Mutating an antibody Fv against a VOC family protein from Actinomycetes

Target: MSIATVHMITVDCSDPAALGRFYQAVLGGELKVEDDEWAVLRPVGAGPALGFQAVPGYAPPSWPGVPAQTHLDLHVEDPEAAEKEVLALGATLLENRPENRWRVYADPAGHPFCLGF

Starting antibody: VH: EVQLVESGGGLVQPGGSLRLSCVASGLSISDAKASWVRQAPGKGLEWVSAIATVGSKTYYSDSVKGRFTISRDSSMNTLYLQMDSLRVEDTAVYFCARKANRFEIPNPDSSPGLAYWGQGTLVTVSS VL: QSVVTQPPSVSAAPGQKVTISCSGGSFITADSSISWYQQLPGTAPKLLIYDDSKRPSGIPDRFSGSKSGTSATLDITGLQTGDEADYYCGTYDVSLNAYVFGGGTKLTVL

Folding the sequences together gives this model.
């Protein structure tokens, strides 16, 4: 029997509405923009909601060479099509090694996330 | 028990100044965006000002911008509204309100509203 | 002109249902979160509904909210004389960095 359940994963950023819209475009689901400090995405299917929290003076983490951080691992069926789409939405490619079944990107706020295939 | 208690209202002439206070107990005035909302006699609710949860960002309605200043003292658990250059149309009951924090509502993935309200303090601007 | 519009008044007999609309023009979008507030005569407002349809603890389920596109509704069933109050919708406008209330609806229970 677990002690707790996951309610939400919160991602710090400078602009919750903008980052929320990015992840809504990637994951689908219902986005609620509460104000300039907070937005919530309830994605389609199984998985926790994503919260987007404004932090004054927000600075994205560095990649690579930083200590381990928590990031999203997302699944895609077609990595080439998915890459094209996330780049058009404002992501940037951080790492693509041909032997890996994933690629690493930065979202528009600079957080790393993975597309696995 | 949660309370927000406003004070500092009164009668003032046009062009005058007042400072309103809102003392919180049973909750922190700093745990979510805090606001002033006013209601002129016989009229609806009008949002006046808010202060960010974190940092120093402040927000004002166009009707008060440049004349009113919101501030907060977290150590005193108090929200303030400094009202300068008062006009007759500023006559209203002024309410202190604070949003619910996401941990204060049953569904933390929900967007909360203004959950906590004081009973208001009356400001009358007349000559 | 961009205002959050509510009917100025509604009325019904005890036990009946009323619906109060909230139409936002540019203030209410698909991503907006709508709250509803009840103000009993001579009292401060009270949060009645948040996140379009959620009830705070202590609010009975005869109060329900919904949202479709750029409009929202509050339904009150099983009307009681104690429900006689002013009702306001409210939402945050991100582009203005401002909270916006509707004009308010006076409910009379006849």
């Amino acid at each position: 029997m677990s002690i707790a359940t996951v309610h939400m994963i919160t991602v710090d950023c400078s602009d919750p509405a903008a980052l929320g819209r990015f992840y809504q475009a990637v994951l689908g689901g219902e986005l609620k923009v509460e104000d300039d400090e907070w937005a919530v995405l309830r994605p389609v299917g199984a998985g926790p909601a994503l919260g987007f929290q404004a932090v004054p003076g927000y600075a994205p983490p560095s990649w690579p060479g930083v200590p381990a951080q928590t990031h999203l691992d997302l699944h895609v069926e077609d990595p080439e099509a998915a890459e094209k789409e996330v780049l058009a939405l404002g992501a940037t490619l951080l790492e693509n090694r041909p032997e890996n079944r994933w690629r690493v990107y930065a979202d528009p706020a600079g957080h790393p996330f993975c597309l696995g295939f | 028990e949660v309370q927000l208690v406003e004070s500092g209202g009164g009668l003032v002439q046009p062009g005058g100044s007042l400072r309103l206070s809102c003392v919180a107990s049973g909750l922190s005035i700093s745990d979510a965006k805090a606001s002033w909302v006013r209601q002129a006699p016989g009229k609806g609710l009008e949002w006046v000002s808010a202060i960010a949860t974190v940092g120093s960002k402040t927000y004002y309605s166009d009707s008060v911008k440049g004349r009113f200043t919101i501030s907060r003292d977290s150590s005193m658990n108090t929200l303030y509204l400094q009202m300068d250059s008062l006009r007759v149309e500023d006559t209203a009951v002024y309410f202190c309100a604070r949003k619910a924090n996401r941990f204060e509502i049953p569904n933390p993935d929900s967007s909360p509203g203004l959950a906590y309200w004081g009973q208001g303090t009356l400001v009358t601007v007349s000559s | 002109q961009s205002v959050v519009t509510q009917p100025p008044s509604v009325s019904a007999a005890p036990g009946q249902k009323v619906t109060i609309s909230c139409s936002g023009g540019s203030f209410i979008t698909a991503d907006s979160s709508i709250s509803w507030y009840q103000q009993l005569p001579g009292t401060a407002p009270k949060l009645l509904i948040y996140d379009d349809s959620k009830r705070p603890s202590g609010i009975p389920d005869r109060f329900s909210g919904s949202k479709s596109g750029t409009s929202a509704t509050l339904d009150i069933t099983g009307l009681q004389t104690g429900d006689e109050a002013d009702y306001y919708c409210g939402t945050y406008d991100v582009s203005l960095n401002a909270y916006v209330f509707g004009g308010g609806t006076k409910l009379t229970v006849l």

The site covers target strands bearing L31 to D35, W38, V40, R42 and Q53, loop residues H7, D36, E37 and P56, and helical R21. The acidic run from E34 to E37 lies close to basic K32 and R42. Numbering is sequential along each chain, and antibody residues are marked heavy or light. All structures and binding effects here come from computation, not experiment. Each candidate is compared with the reference, the best design so far.

1. Heavy S111->K and light Y92->R change residues resting against target E34, with the tyrosine also contacting D35 and hydrogen-bonding to D36. Light S33->R replaces a serine grazing target V33. The candidate scores far below the reference. No reliable pose emerges, so the cause is unclear, but adding positive charge near the acidic run is evidently not enough.

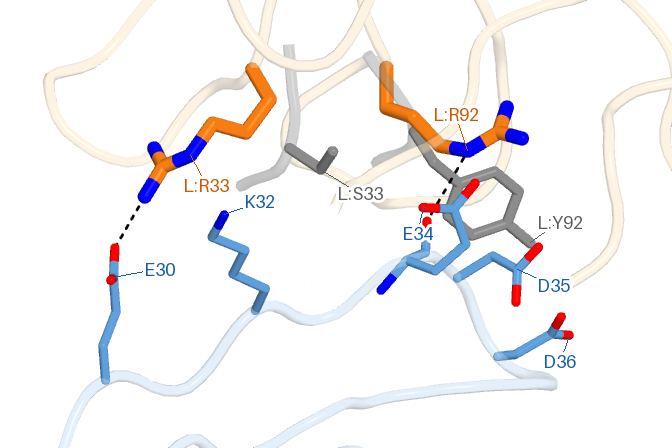
Light Y92->R and S33->R near target K32, E34, D35 and D36, with old side chains gray, new ones orange and target residues blue. Dashes in these pictures mark polar contacts in a single prediction; the text follows the consensus of the predictions, so the two can differ.

2. Heavy K99->N removes a lysine salt-bridged to target E34 and D35, heavy P106->G a proline brushing H7, and light Y92->N the ring against E34 and D35. The predicted effect is strongly negative, and the antibody cannot be placed with confidence. Asparagine offers neither the lysine's charge nor the tyrosine's broad surface, and either loss could matter.

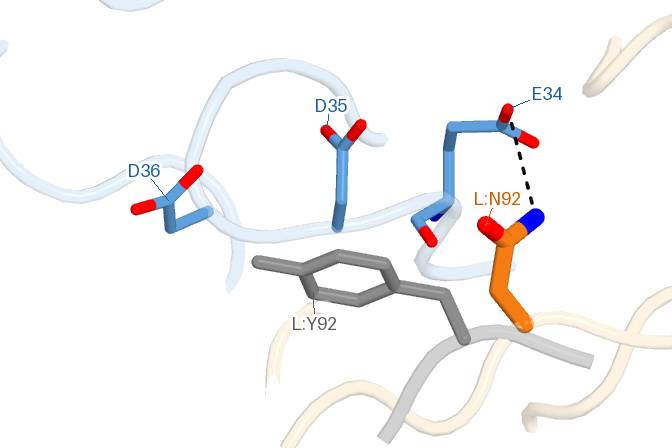
Light Y92->N beside target E34, D35 and D36.

3. Heavy K33->R alters a CDR-H1 lysine that pairs with target D35 and D36 and touches E37. In CDR-H3, heavy S110->A and S111->R replace serines lightly touching target R42 and resting on E34, respectively. The score is about level with the reference. Heavy R33 adds a salt bridge to target E37, and heavy R111 reaches K32 and the V33 backbone. However, the pose shifts, and light D31 and S32 lose their backbone hydrogen bonds to the target, possibly cancelling the gains.

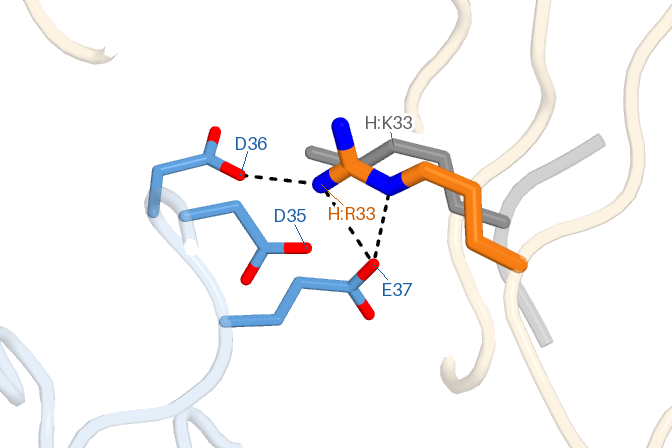
Heavy K33->R beside target D35, D36 and E37.

4. Heavy Y59->R replaces a hydrogen-bond partner of target D36, heavy D109->F the salt-bridge partner of R42, and light N97->D a residue at the fringe of D36. This candidate falls far below the reference and has no dependable pose. Plausibly, phenylalanine leaves target R42 short of a countercharge, while the new aspartate repels D36.

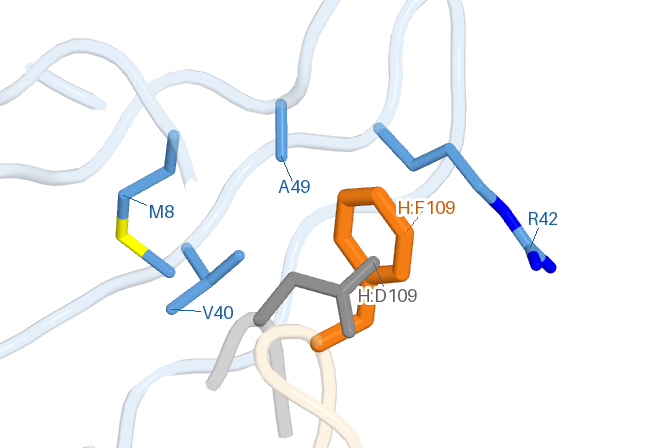
Heavy D109->F among target M8, V40, R42 and A49.

5. Heavy D109->E alone lengthens the acid that holds target R42 through a salt bridge and a backbone hydrogen bond. The predicted effect is neutral. Glutamate keeps the bridge and trades the hydrogen bond for packing against R42, suggesting that either acid length serves here.

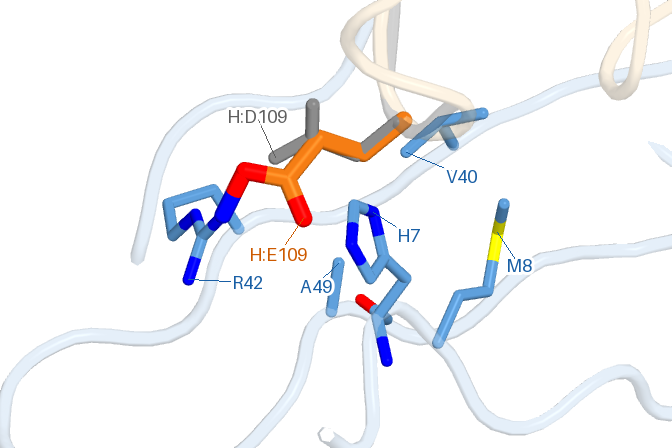
Heavy D109->E with target R42 and nearby H7, M8, V40 and A49.

6. Heavy T53->D changes a hydrogen-bond partner of target E37, heavy K99->N the lysine bridging E34 and D35, and light S32->L a residue whose backbone bonds to K32. The result scores far below the reference, without a trustworthy pose. Adding an acid and removing a base beside the acidic run probably both hurt.

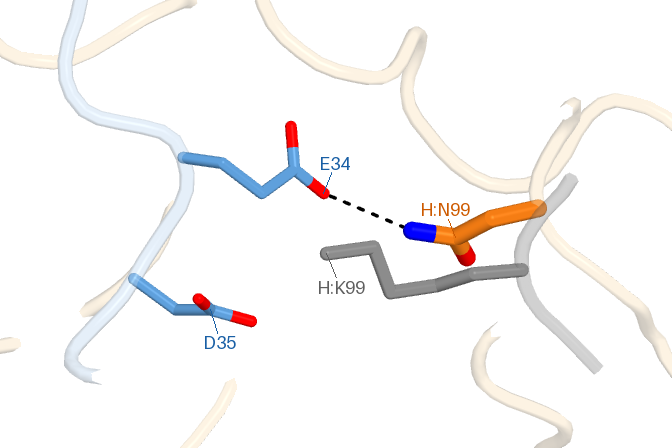
Heavy K99->N beside target E34 and D35.

7. Heavy K99->H, heavy D109->M and light Y92->N replace, respectively, partners of target E34 and D35, of R42, and of E34 through D36. A large negative effect is predicted, and no pose is convincing. Histidine is mostly uncharged and methionine cannot form a salt bridge, so charge pairing likely suffers at both the acidic and basic patches.

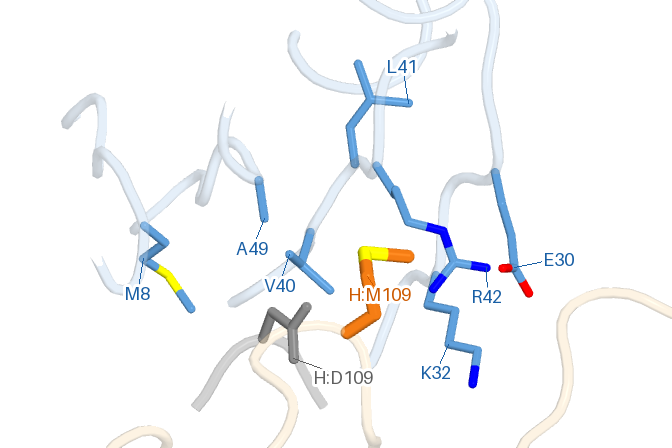
Heavy D109->M near target M8, K32, V40, R42 and A49.

8. Heavy P112->V replaces a CDR-H3 proline lying against target E34. The candidate ties with the reference. Valine has the backbone NH that proline lacks, and a backbone hydrogen bond to E34 takes the place of the packing, apparently an even exchange.

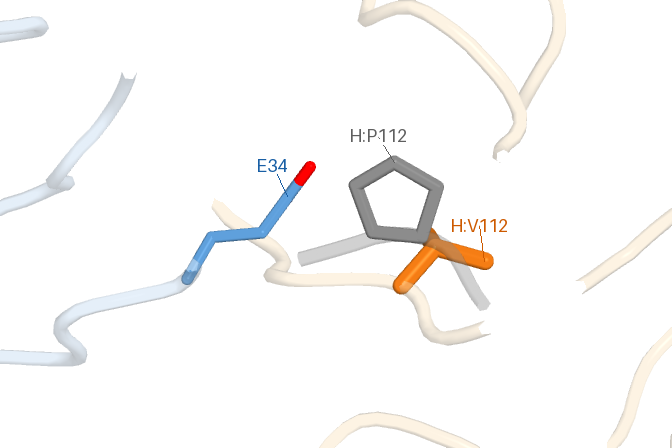
Heavy P112->V beside target E34.

9. Light D31->E extends a CDR-L1 acid that salt-bridges target R21, touches V33 and bonds to it backbone to backbone. The candidate scores above the reference and replaces it. Glutamate preserves those contacts and adds packing against target L31, while heavy F103 settles against H7. The extra methylene probably supplies nonpolar contact without sacrificing the charge pair.

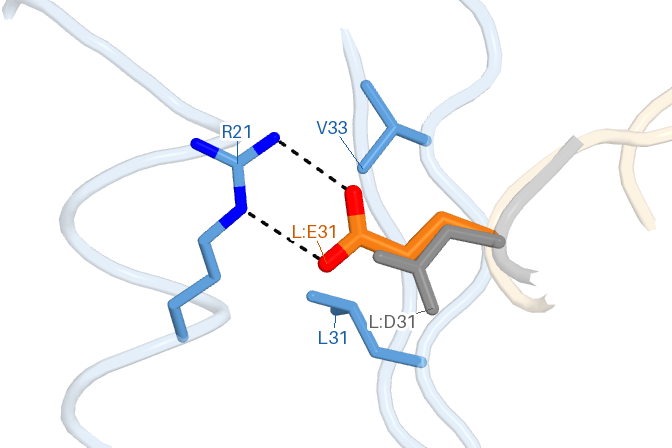
Light D31->E near target R21, L31 and V33, with the old antibody overlaid on the new pose.

10. Heavy K33->R revisits the lysine at target D35 to E37, heavy G55->E replaces a glycine skimming P56, and light E31->D shortens the acid at R21, L31 and V33. The predicted effect is strongly negative. Contact with target L31 goes, but heavy R33 bridges to E37, and heavy E55 meets P56 and the G57 backbone. These contacts do not explain so large a drop. Heavy E55 is a suspect, since it costs glycine's flexibility and adds charge near an acidic surface.

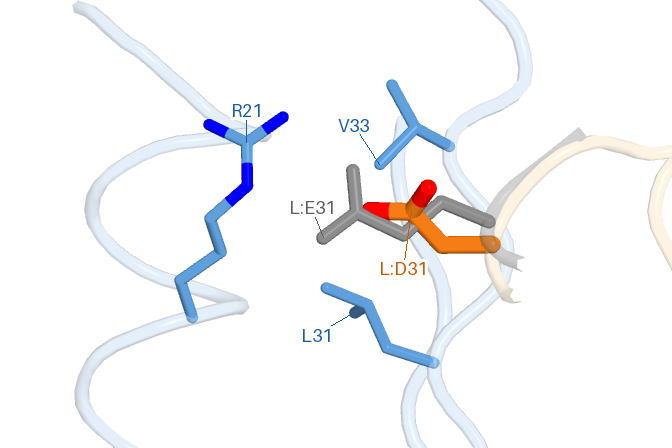
Light E31->D near target R21, L31 and V33.

11. Heavy K33->N replaces the salt-bridge partner of target D35 and D36, heavy P108->Q a proline against H7, and light D51->E an acid now just brushing K32. The candidate lands below the reference. Light E51 bridges to target R42 and heavy Q108 makes a backbone hydrogen bond to H7, but heavy N33 only grazes D35. The lost bridges to the acidic run likely outweigh the additions.

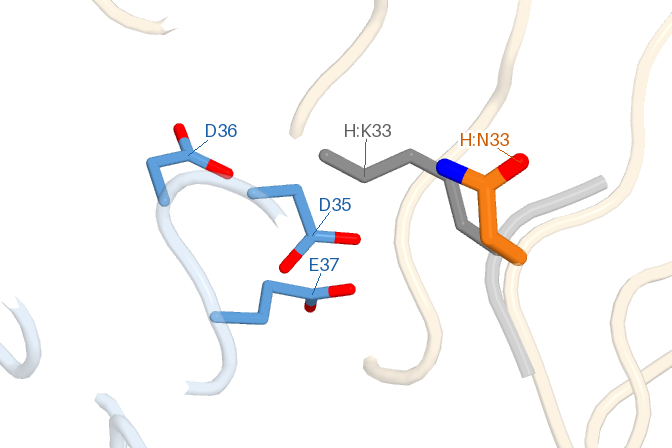
Heavy K33->N beside target D35, D36 and E37.

12. Heavy F103->D removes a ring touching target H7, light E31->D shortens the acid at R21, L31 and V33, and light K54->E reverses a positive charge close to R42. The score is essentially unchanged. Heavy D103 and light E54 make no lasting contact, and light D31 loses target R21 and L31. Relief of the repulsion with R42, along with a bridge from light D51 to target K32, may compensate.

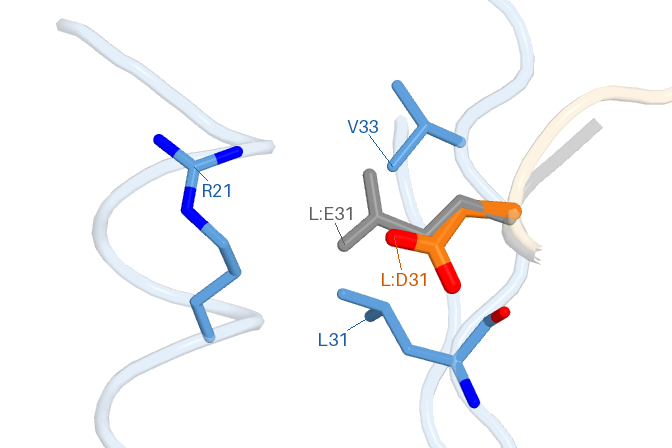
Light E31->D with target R21, L31 and V33.

13. Light E31->T changes the partner of target R21, L31 and V33, light S32->Y the residue backbone-bonded to K32, and light Y92->P the ring on E34 and D35. The predicted effect is negative. Threonine retains only V33, the new tyrosine gives up K32 for V33, and proline keeps only E34. The missing salt bridge and reduced cover of the acidic run are plausible causes.

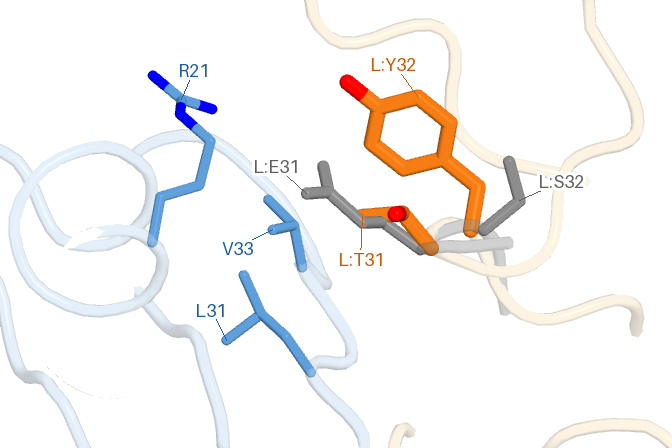
Light E31->T and S32->Y near target R21, L31 and V33.

14. Heavy S110->A changes a serine now without a persistent contact, heavy S111->P its neighbor against target E34, and light V94->L a CDR-L3 residue on V33. Scoring above the reference, this candidate takes over with all three mutations. Heavy P111 spans target K32 and E34, heavy A110 brushes R42, light L94 reaches D36, and light D51 bridges to K32. Proline may stiffen the loop while broadening contact, though its share cannot be separated.

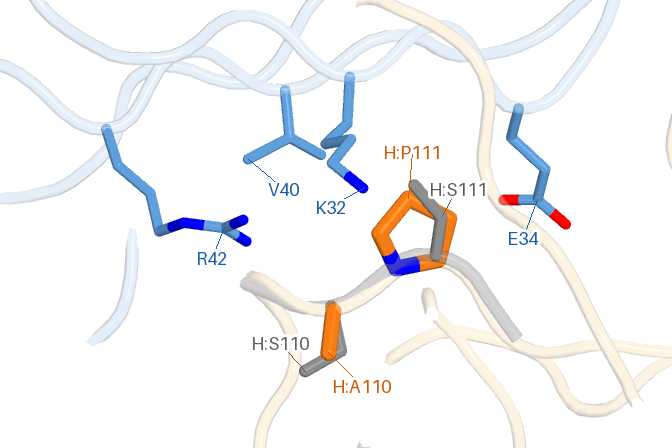
Heavy S111->P and S110->A among target K32, E34, V40 and R42.

15. Heavy K33->R changes the lysine paired with target D35 and D36 and touching E37, while heavy I105->L and A115->Q alter CDR-H3 residues with no regular target contact. The predicted effect is positive, and all three enter the reference. Heavy R33 extends its salt bridges to target E37, heavy V54 bonds to E37 through its backbone, and heavy P111 reaches V40. Arginine's broad charged tip plausibly suits clustered acids. Yet it made the same bridges in candidates 3 and 10 without a net gain, and heavy L105 and Q115, still out of contact, could act through loop shape.

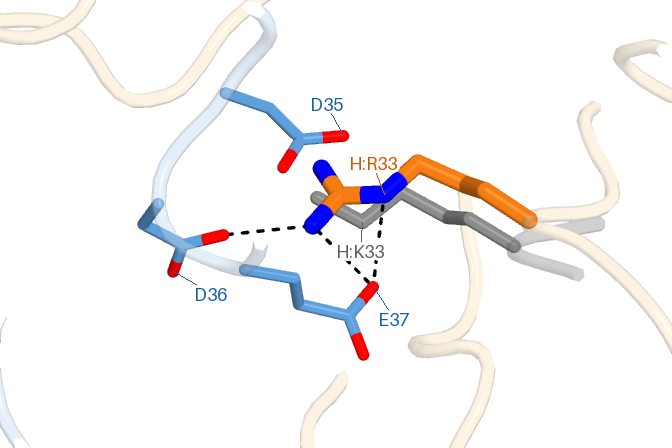
Heavy K33->R with target D35, D36 and E37.

The best design is candidate 15: VH: EVQLVESGGGLVQPGGSLRLSCVASGLSISDARASWVRQAPGKGLEWVSAIATVGSKTYYSDSVKGRFTISRDSSMNTLYLQMDSLRVEDTAVYFCARKANRFELPNPDAPPGLQYWGQGTLVTVSS VL: QSVVTQPPSVSAAPGQKVTISCSGGSFITAESSISWYQQLPGTAPKLLIYDDSKRPSGIPDRFSGSKSGTSATLDITGLQTGDEADYYCGTYDLSLNAYVFGGGTKLTVL

It carries heavy K33->R, I105->L, S110->A, S111->P and A115->Q, plus light D31->E and V94->L. It scores far above the start, with moderate confidence in the modelled interface.

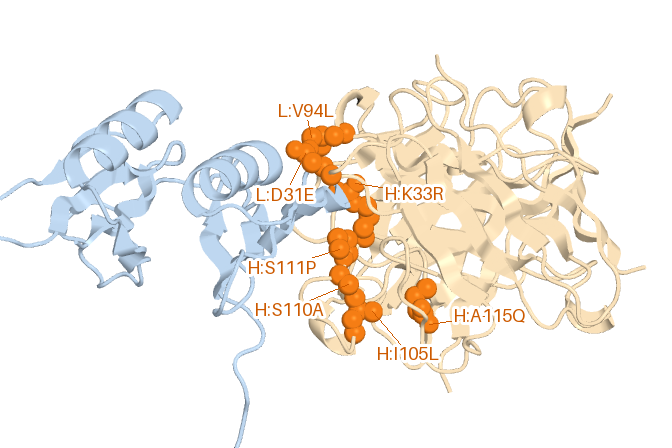
The final complex, with the target pale blue, the antibody pale orange and side chains that differ from the start as orange spheres.

The predictions favor meeting target E34 to E37 with arginine or lysine at heavy 33 and lysine at heavy 99, supported by heavy T53, K57 and Y59 and light Y92. Target R42 is suited by either acid at heavy 109, and K32 is met by light D51 and D52. At light 31, glutamate is preferred, pairing with target R21 while touching L31 and V33. Proline at heavy 111 and leucine at light 94 fit well as part of a combination. The predictions argue against neutral residues at heavy 33, 99 or 109, replacing light Y92, and adding acids near the acidic run, although each warning rests on mutations tested in groups.